# An antibody Fv against an iron-sulfur cluster assembly accessory protein

The target is an iron-sulfur cluster assembly accessory protein from a Bacteroidota bacterium. The site spans neighbouring strands, the loops beside them and a short helical stretch. All structures and binding effects here come from computer modelling, and none is measured.

Target sequence: MHIVLTPSAAQELRRLLQESPTAQGIRFGVEAGGCAGLSYRMQLAESPQEGEITLEVAGIPFFVEPDKAFLWDGVEIDYPTGLSARGFVFRNPQARSTCGCGTSFAV

Starting Fv: VH: QVQLVQSGAEVRKPGASVTVSCKTSGYTFTDYNIVWVRQAPGQGLEWMGVIYIIYDFAYFAQKFKGRVTLTRDTSTSTVFMELSSLRSDDTAIYYCARNVIDYDDDDDIDGLDFWGQGTLVTVSS VL: DIVMTQSPLSLPVTPGEAASISCRSSQSVVDYNGKNYLDWYLQKPGQSPQLLIYLASNRFTGVPHRFSGSGSGTEFTLKISRVEAEDVGVYYCMQDFPAFTFGQGTKVEIK

Computed backbone of the complex, before any changes:
């Protein structure tokens, strides 16, 4: 299982980690839900939880659940810059469709 | 009208297995997932697992891995929860609940919007 | 593991009074978009739980406006502006990333 970070996404995640008094890594995954049936979840986290493993990506610890990794394996996390940028963007090569809001997908 | 209707109460001896069914109606079965939650007498709510209906994939709380099986039958819009190797502390009311996303706007609902009526499982010698 | 801690665990109220229930998570439940994955549920005596508030502050369909949720990150509050007799029961907060974790519950009773 692997995650691809663009340089801008890695920079923004490092900035967020630096600004947090307690975070040690990034919890990433998908959960049931969203208009297309699955939703990306990403948040700052202090430590991995039971059932999570640590995946190092561009020097950033990612806490992930290996049992769910088949839903997002190979995802690219981007942080576009520019006039229309709206924050993190997720590109999953397995996605068959996405919801109009961009935060949900189906595989 | 969304409904989740569970099978009736069960009594079992320690070491046995039990299966609780959850029949859904009033919505497209494959568009939502089903979460299982239990409540021991006088206790709070405890998550057991979720089945992703469209993928036929189940994910479990660590406490229950190896003892819980979640399956679904799309022809009857029914989910089944089997708990094996029963112990007296498995005596509880077992609920199924629908995991919803609000499809009418941009906001995701991350909630359990419709619940079954609950099924009492009693484990006694 | 994320622990959800509610306070108080028992809350006797007089009808017409306001009530306030707090919920603290051991780690932040806010995502990259600023969404707080925190729900509130009510379980009335002898009934299944019902969804009240999702994403910290949004009332679910049909929930009376006397219920409101607030908070961000690790601290959340459910308020009932004027408690009615039908509001008795046990209130639970819940977070769901990565797992579904409920607080211990707060029993609201008429005194």
């Amino acid at each position: 299982m692997h995650i691809v970070l663009t340089p801008s996404a890695a920079q923004e995640l490092r900035r967020l980690l630096q600004e947090s008094p307690t975070a040690q890594g990034i919890r990433f995954g998908v959960e049931a839900g969203g208009c297309a049936g699955l939703s990306y979840r990403m948040q700052l986290a202090e430590s991995p939880q039971e059932g999570e493993i640590t995946l190092e990506v561009a020097g950033i610890p990612f806490f992930v659940e290996p049992d769910k990794a088949f839903l997002w394996d190979g995802v690219e996390i981007d942080y576009p810059t520019g006039l229309s940028a709206r924050g993190f963007v997720f590109r999953n090569p397995q996605a068959r469709s996405t919801c109009g809001c961009g935060t949900s997908f189906a595989v | 009208q969304v409904q989740l209707v569970q099978s009736g109460a069960e009594v079992r001896k320690p070491g046995a297995s039990v299966t609780v069914s959850c029949k859904t109606s009033g919505y497209t079965f494959t568009d939502y997932n089903i979460v299982w939650v239990r409540q021991a007498p006088g206790q709070g709510l405890e998550w057991m697992g979720v089945i992703y209906i469209i993928y036929d994939f189940a994910y479990f709380a660590q406490k229950f891995k190896g003892r819980v099986t979640l399956t679904r039958d799309t022809s009857t819009s029914t989910v089944f929860m089997e708990l094996s190797s029963l112990r007296s502390d498995d005596t509880a009311i077992y609920y199924c609940a629908r995991n919803v996303i609000d499809y009418d706007d941009d906001d995701d609902i991350d909630g359990l919007d419709f619940w079954g009526q609950g099924t009492l499982v009693t484990v006694s010698s | 593991d994320i622990v959800m801690t509610q306070s108080p665990l028992s809350l006797p109220v007089t009808p017409g009074e306001a009530a306030s229930i707090s919920c603290r998570s051991s780690q932040s439940v806010v995502d990259y978009n600023g969404k707080n994955y925190l729900d509130w549920y009510l379980q009335k005596p002898g009934q299944s739980p019902q969804l009240l508030i999702y994403l910290a502050s949004n009332r679910f369909t049909g929930v009376p406006h006397r219920f409101s949720g607030s908070g961000s990150g690790t601290e959340f509050t459910l308020k009932i502006s004027r408690v009615e007799a039908e509001d008795v029961g046990v209130y639970y907060c819940m977070q769901d990333f990565p797992a579904f974790t409920f607080g211990q519950g707060t029993k609201v009773e008429i005194k």

Numbering runs sequentially along each chain. Antibody residues are marked VH or VL, and all others belong to the target.

## The CDR-H3 loop

VH Tyr103 only grazes Gly34 and Cys35. What does Y103D do to binding?

Result: It weakens predicted binding, and the model cannot place the antibody reliably. The tyrosine's faint contacts do not explain the drop.

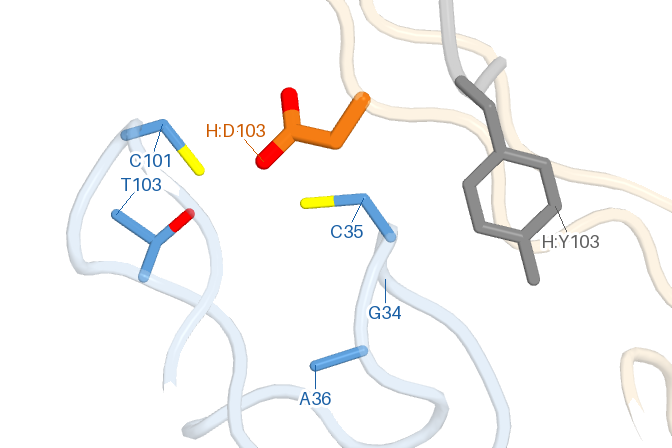
VH Y103D overlaid on the earlier pose near Gly34 and Cys35, with the old side chain gray, the new one orange and target residues blue. Only one of the repeated predictions is pictured each time, with dashes for its possible hydrogen bonds; the description keeps to bonds found in a majority of the models.

VH Asp110 forms a salt bridge with Arg41. Does D110V improve affinity?

Result: No, predicted affinity drops, and the pose becomes uncertain. Valine has no charge to pair with the arginine, which is the likely cost.

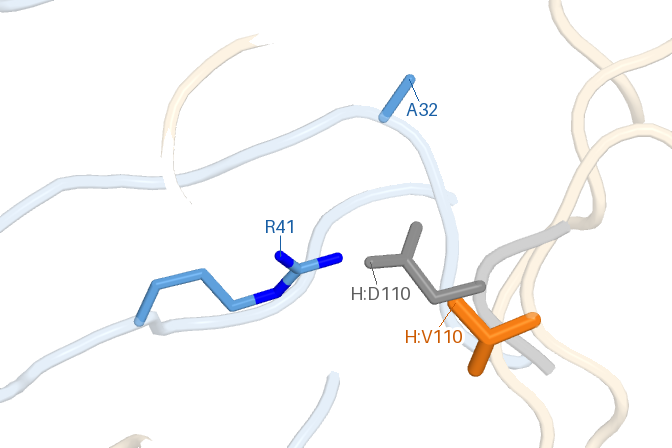
VH D110V overlaid on the earlier pose, with Ala32 and Arg41.

VH Asp106 has no lasting contact with the target. Should we expect D106G to boost binding?

Result: No, expect a decline, with no dependable pose. Contacts offer no explanation, though glycine may make this long loop too flexible.

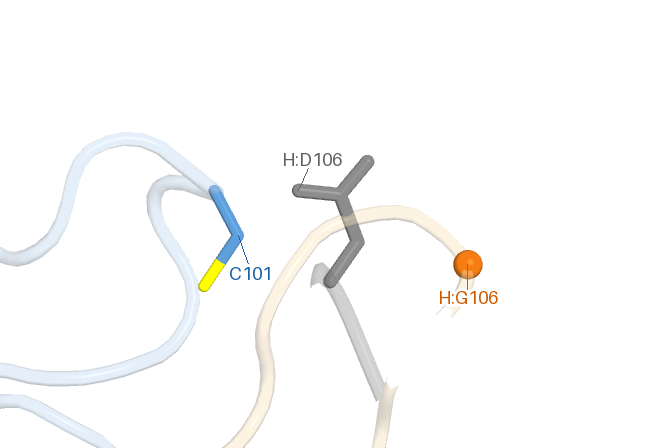
VH D106G overlaid on the earlier pose, with Cys101.

## Aromatic and charged side chains across the site

VL Tyr32, in CDR-L1, makes a backbone-to-backbone hydrogen bond with Met42 and rests against Met42, Phe88 and Phe90. Does Y32H gain or lose affinity?

Result: It loses predicted affinity, and its placement is unclear. Histidine could keep the backbone bond, but its smaller, more polar ring probably suits this hydrophobic patch less well.

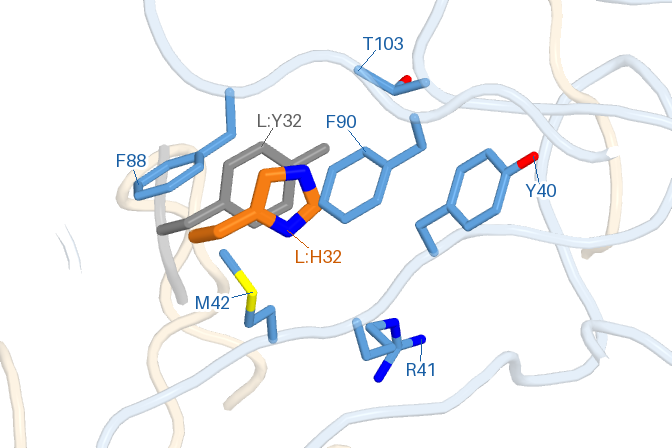
VL Y32H overlaid on the earlier pose, with Met42, Phe88 and Phe90.

VH Tyr55, in CDR-H2, touches Leu38 and Val107 and hydrogen-bonds to the Val107 backbone. What does Y55A do to binding?

Result: It weakens modelled binding and leaves the pose in doubt. A methyl group probably cannot replace either the ring's surface or its hydroxyl.

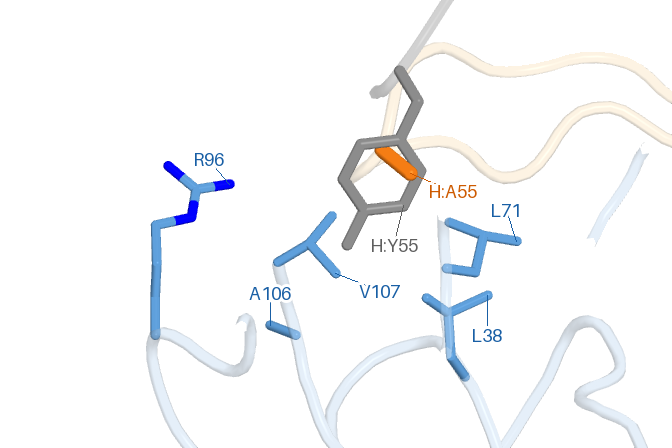
VH Y55A, with Leu38, Leu71 and Val107.

Nearby, VH Tyr52 lies against Ala32, Leu38 and Leu71. Does Y52Q improve affinity?

Result: No, computed affinity drops, and no trustworthy pose emerges. A flexible amide seems a poor substitute for a broad ring among these nonpolar neighbours.

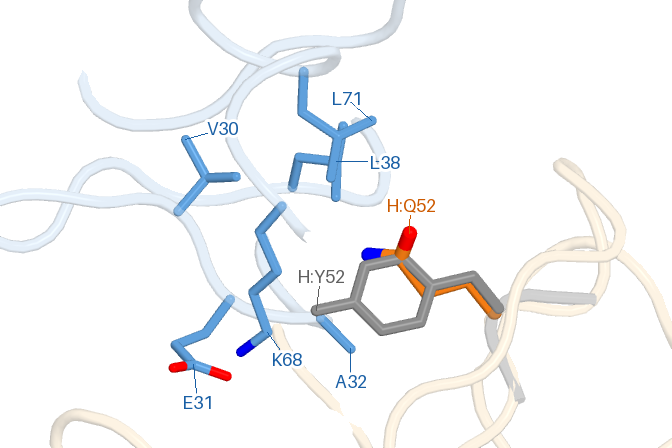
VH Y52Q overlaid on the earlier pose, with Ala32, Leu38 and Leu71.

VH Asp110 is still paired with Arg41 in the best design so far. Should we expect D110K to boost binding?

Result: No, expect a decline, again with an uncertain pose. Like valine, lysine removes the negative charge, and it may also repel the arginine.

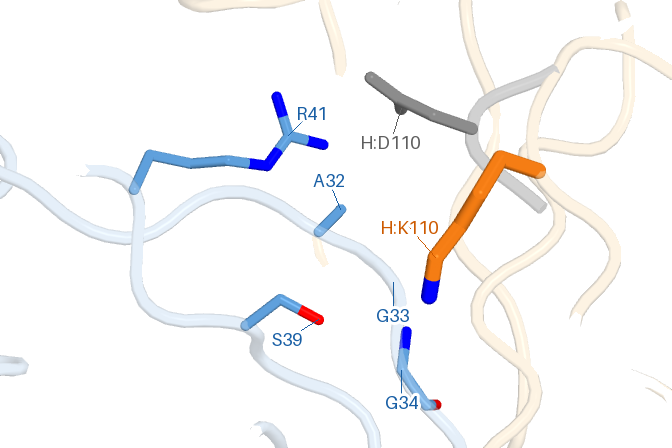
VH D110K overlaid on the earlier pose, with Ser39 and Arg41.

VH Phe57, in CDR-H2, leans on Asp67 and Phe70 in the helical stretch. Does F57S gain or lose affinity?

Result: It gains a great deal of predicted affinity and becomes the best design so far, so the substitution is carried forward. VH Ser57 still touches Phe70 but leaves Asp67. VH Tyr55 trades Leu38 for Ala32 and Phe70, VH Tyr52 loses Ala32 and Leu71, and VH Gln62 picks up Gly51. Removing a bulky ring from beside an acidic residue probably lets the loop settle more comfortably.

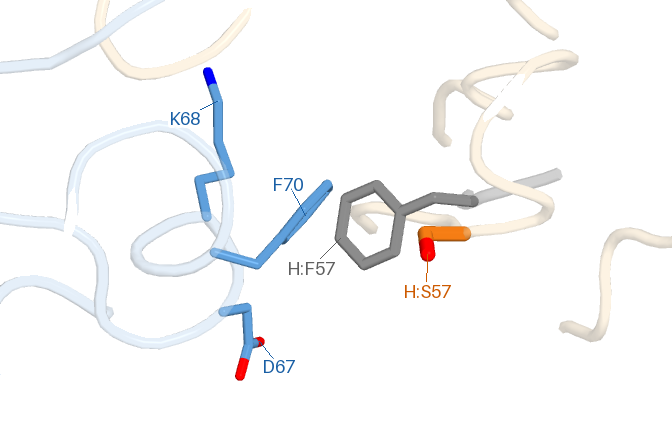
VH F57S, with Asp67, Lys68 and Phe70.

## CDR-L1 and CDR-H2

With VH Ser57 in place, VL Asp31 lies against Arg41, forms a salt bridge with it and hydrogen-bonds to the Met42 backbone. What does D31E do to binding?

Result: It greatly weakens predicted binding. Glutamate keeps those interactions and adds contact and a hydrogen bond with Gln43, but the pose shifts. VH Asn33 loses its hydrogen bond to the Ala32 backbone, and VH Tyr55 loses Ala32 and Phe70. One extra methylene in VL apparently dislodges VH, so a local gain can cost more elsewhere.

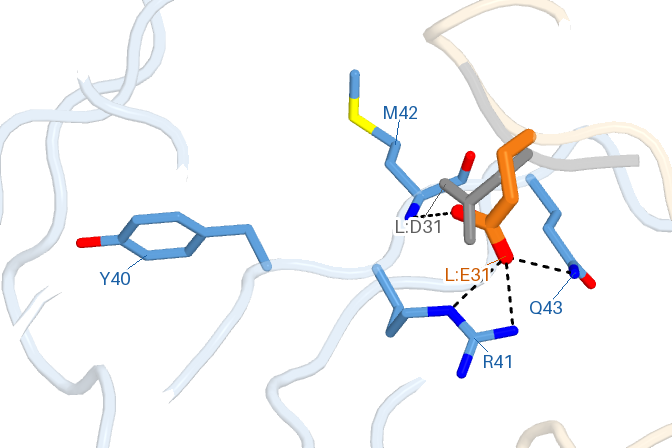
VL D31E, with Arg41, Met42 and Gln43.

VL Ser28 just brushes Gln43 and Leu44. Does S28L improve affinity?

Result: No, predicted affinity drops sharply, and the model finds no reliable placement. Such light contacts do not account for this, though leucine may crowd the strand or disturb the loop.

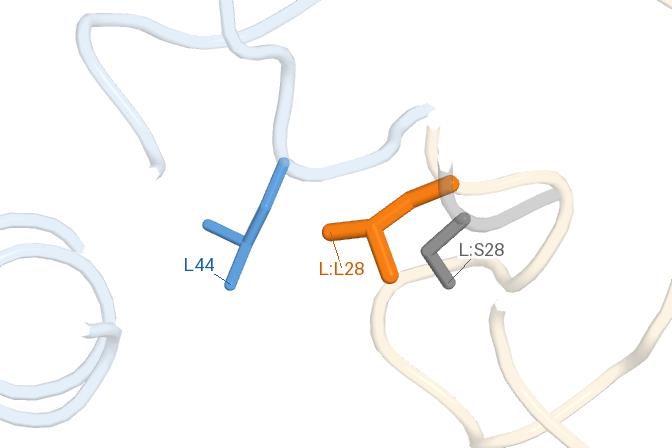
VL S28L, with Leu44.

In the best design so far, VH Tyr52 hydrogen-bonds to Glu31. Should we expect Y52M to boost binding?

Result: No, expect a steep decline and a doubtful pose. Methionine cannot donate that hydrogen bond. Since polar glutamine also fared worse in the starting design, the position probably needs tyrosine's combination of rigid ring and hydroxyl.

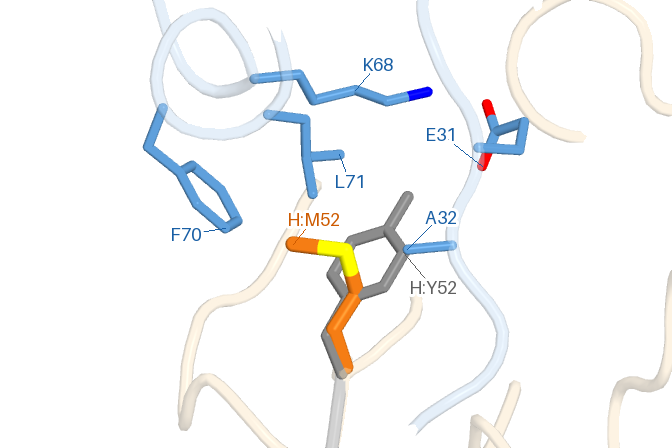
VH Y52M overlaid on the earlier pose, with Glu31, Ala32 and Leu71.

VH Tyr59 hydrogen-bonds to Glu65 and rests against Glu65 and Lys68. Does Y59F gain or lose affinity?

Result: It loses much of its predicted affinity, and the pose is unresolved. Only the hydroxyl is removed, which points to the hydrogen bond with Glu65 as important.

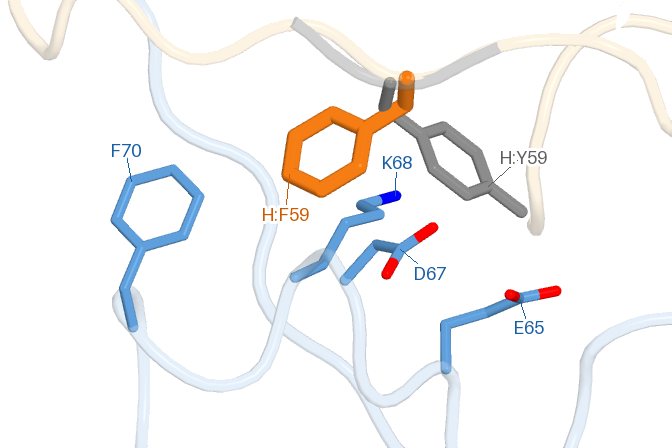
VH Y59F overlaid on the earlier pose, with Glu65 and Lys68.

## Around Glu65 and the central strands

VL Pro98, in CDR-L3, nestles against Arg27, Gln49 and Glu65. What does P98L do to binding?

Result: It severely weakens modelled binding, leaving no dependable pose. Proline's compact ring probably both fits this polar corner and holds the loop in shape, whereas leucine is larger and frees the backbone.

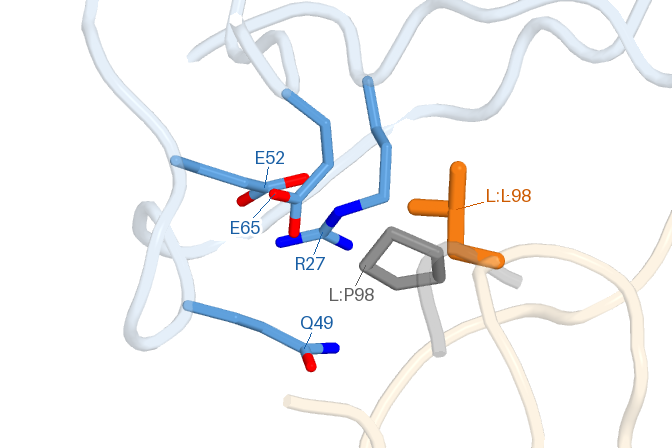
VL P98L overlaid on the earlier pose, with Arg27, Gln49 and Glu65.

VH Tyr59 still touches Lys68 and Glu65, with a hydrogen bond to the latter. Does Y59A improve affinity?

Result: No, computed affinity falls a long way. Alanine retains only the Lys68 contact. VL Asp96 gains a backbone hydrogen bond to Arg41, but VL Asp31 loses its close packing with Arg41 and its bond to the Met42 backbone, and VL Tyr32 loses contact with Tyr40. As with phenylalanine, the missing bond to Glu65 is a likely cause.

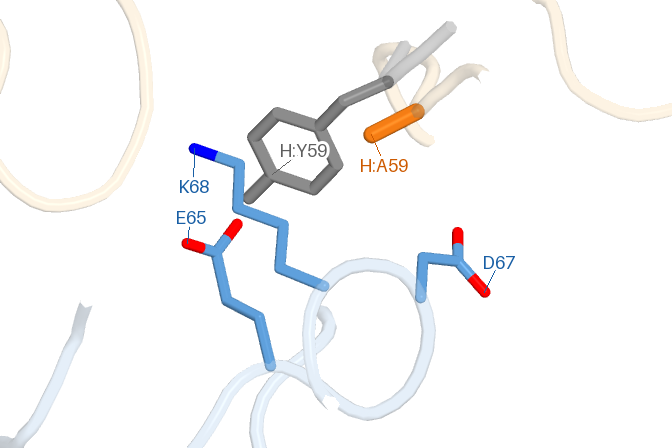
VH Y59A, with Glu65, Asp67 and Lys68.

VL Val29, in CDR-L1, hydrogen-bonds to Gln43 through its backbone. Should we expect V29S to boost binding?

Result: No, expect a large decline, with the placement uncertain. Serine has the same backbone, so the contact alone does not explain it. Valine's branched side chain may brace the loop in a shape that presents this bond.

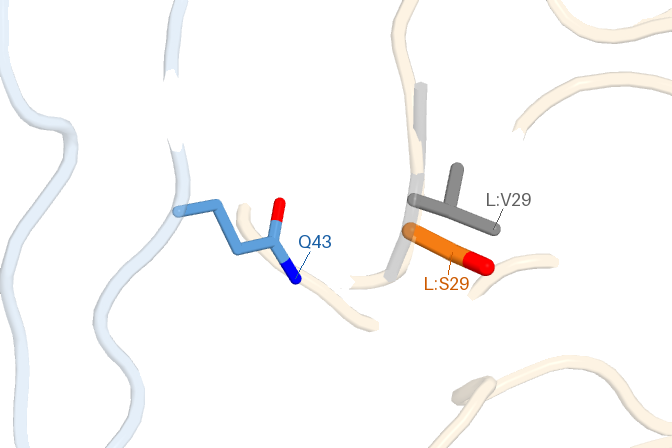
VL V29S overlaid on the earlier pose, with Gln43.

VL Phe97, in CDR-L3, spreads across Arg27, Phe28, Gly29, Arg41 and Gln43. Does F97K gain or lose affinity?

Result: It suffers a large predicted loss, and the model settles on no clear pose. A flat ring suits the space that Gly29 leaves open. Lysine probably fills it poorly while bringing positive charge near both arginines.

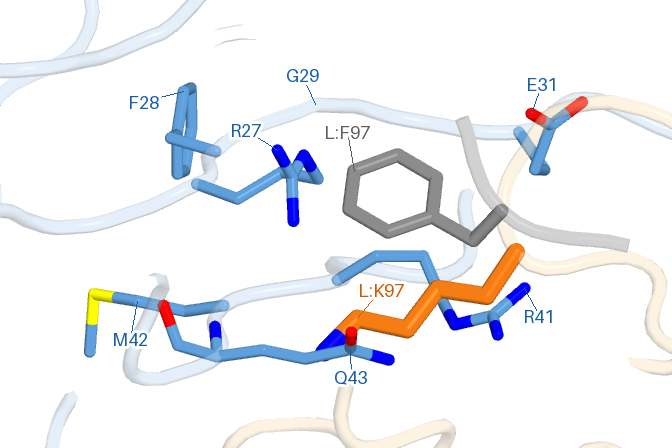
VL F97K overlaid on the earlier pose, with Arg27, Gly29, Arg41 and Gln43.

In the best design so far, VH Tyr103 hydrogen-bonds to the Gly33 backbone and touches Gly33, Ala36 and Gly37. What does Y103D do to binding in this setting?

Result: It strengthens predicted binding and is carried forward. VH Asp103 itself only skims Leu38, but VH Ile101 gains contact with Ala32, and the backbone of VH Asp102 gains a hydrogen bond to Ser39. The benefit probably comes from CDR-H3 settling against the strands. The same substitution fared worse in the starting design, so its value appears to depend on the arrangement that follows VH F57S.

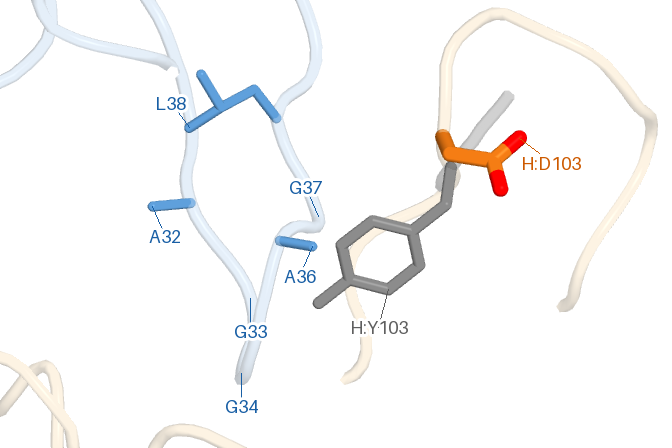
VH Y103D, with Gly33, Ala36, Gly37 and Leu38.

## What the target asks of a binder

The best design overall carries VH F57S and VH Y103D. It is predicted to bind far better than the starting design, with a confidently modelled interface.

Final Fv: VH: QVQLVQSGAEVRKPGASVTVSCKTSGYTFTDYNIVWVRQAPGQGLEWMGVIYIIYDSAYFAQKFKGRVTLTRDTSTSTVFMELSSLRSDDTAIYYCARNVIDDDDDDDIDGLDFWGQGTLVTVSS VL: DIVMTQSPLSLPVTPGEAASISCRSSQSVVDYNGKNYLDWYLQKPGQSPQLLIYLASNRFTGVPHRFSGSGSGTEFTLKISRVEAEDVGVYYCMQDFPAFTFGQGTKVEIK

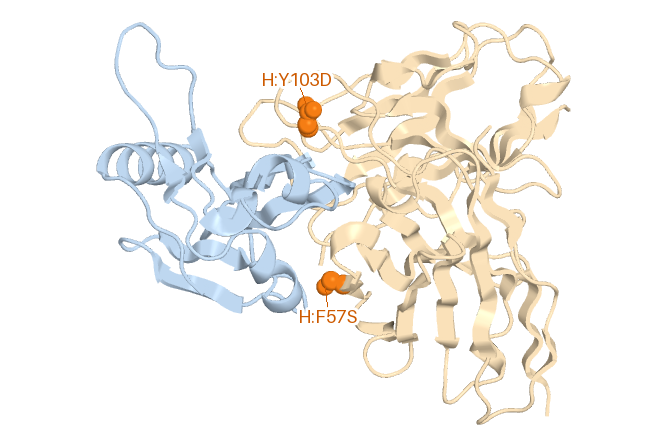
The whole final complex, with the target pale blue, the antibody pale orange and side chains that differ from the start shown as orange spheres.

On VL, the predictions favor aromatic rings over the strands: Phe97 above the target's Gly29, and Tyr32 against its Met42, Phe88 and Phe90. Arg41 is met by the short acidic side chains of VL Asp31 and VL Asp96. VL Ser28, Val29 and Pro98 are best retained, probably for fit and loop shape.

On VH, they favor tyrosines at 52 and 59 to hydrogen-bond with the target's Glu31 and Glu65, another at 55 to cover its Ala32, Phe70 and Leu71, and a small serine at 57. Aspartate at VH 103 is favored only alongside that serine. VH Asp106 and Asp110 are worth keeping on the evidence of the starting design, although neither is among the final contacts.

The predictions argue against stripping the ring or hydroxyl from these interface tyrosines, placing lysine near Arg41, lengthening VL Asp31, or assuming that a residue with little target contact is free to change.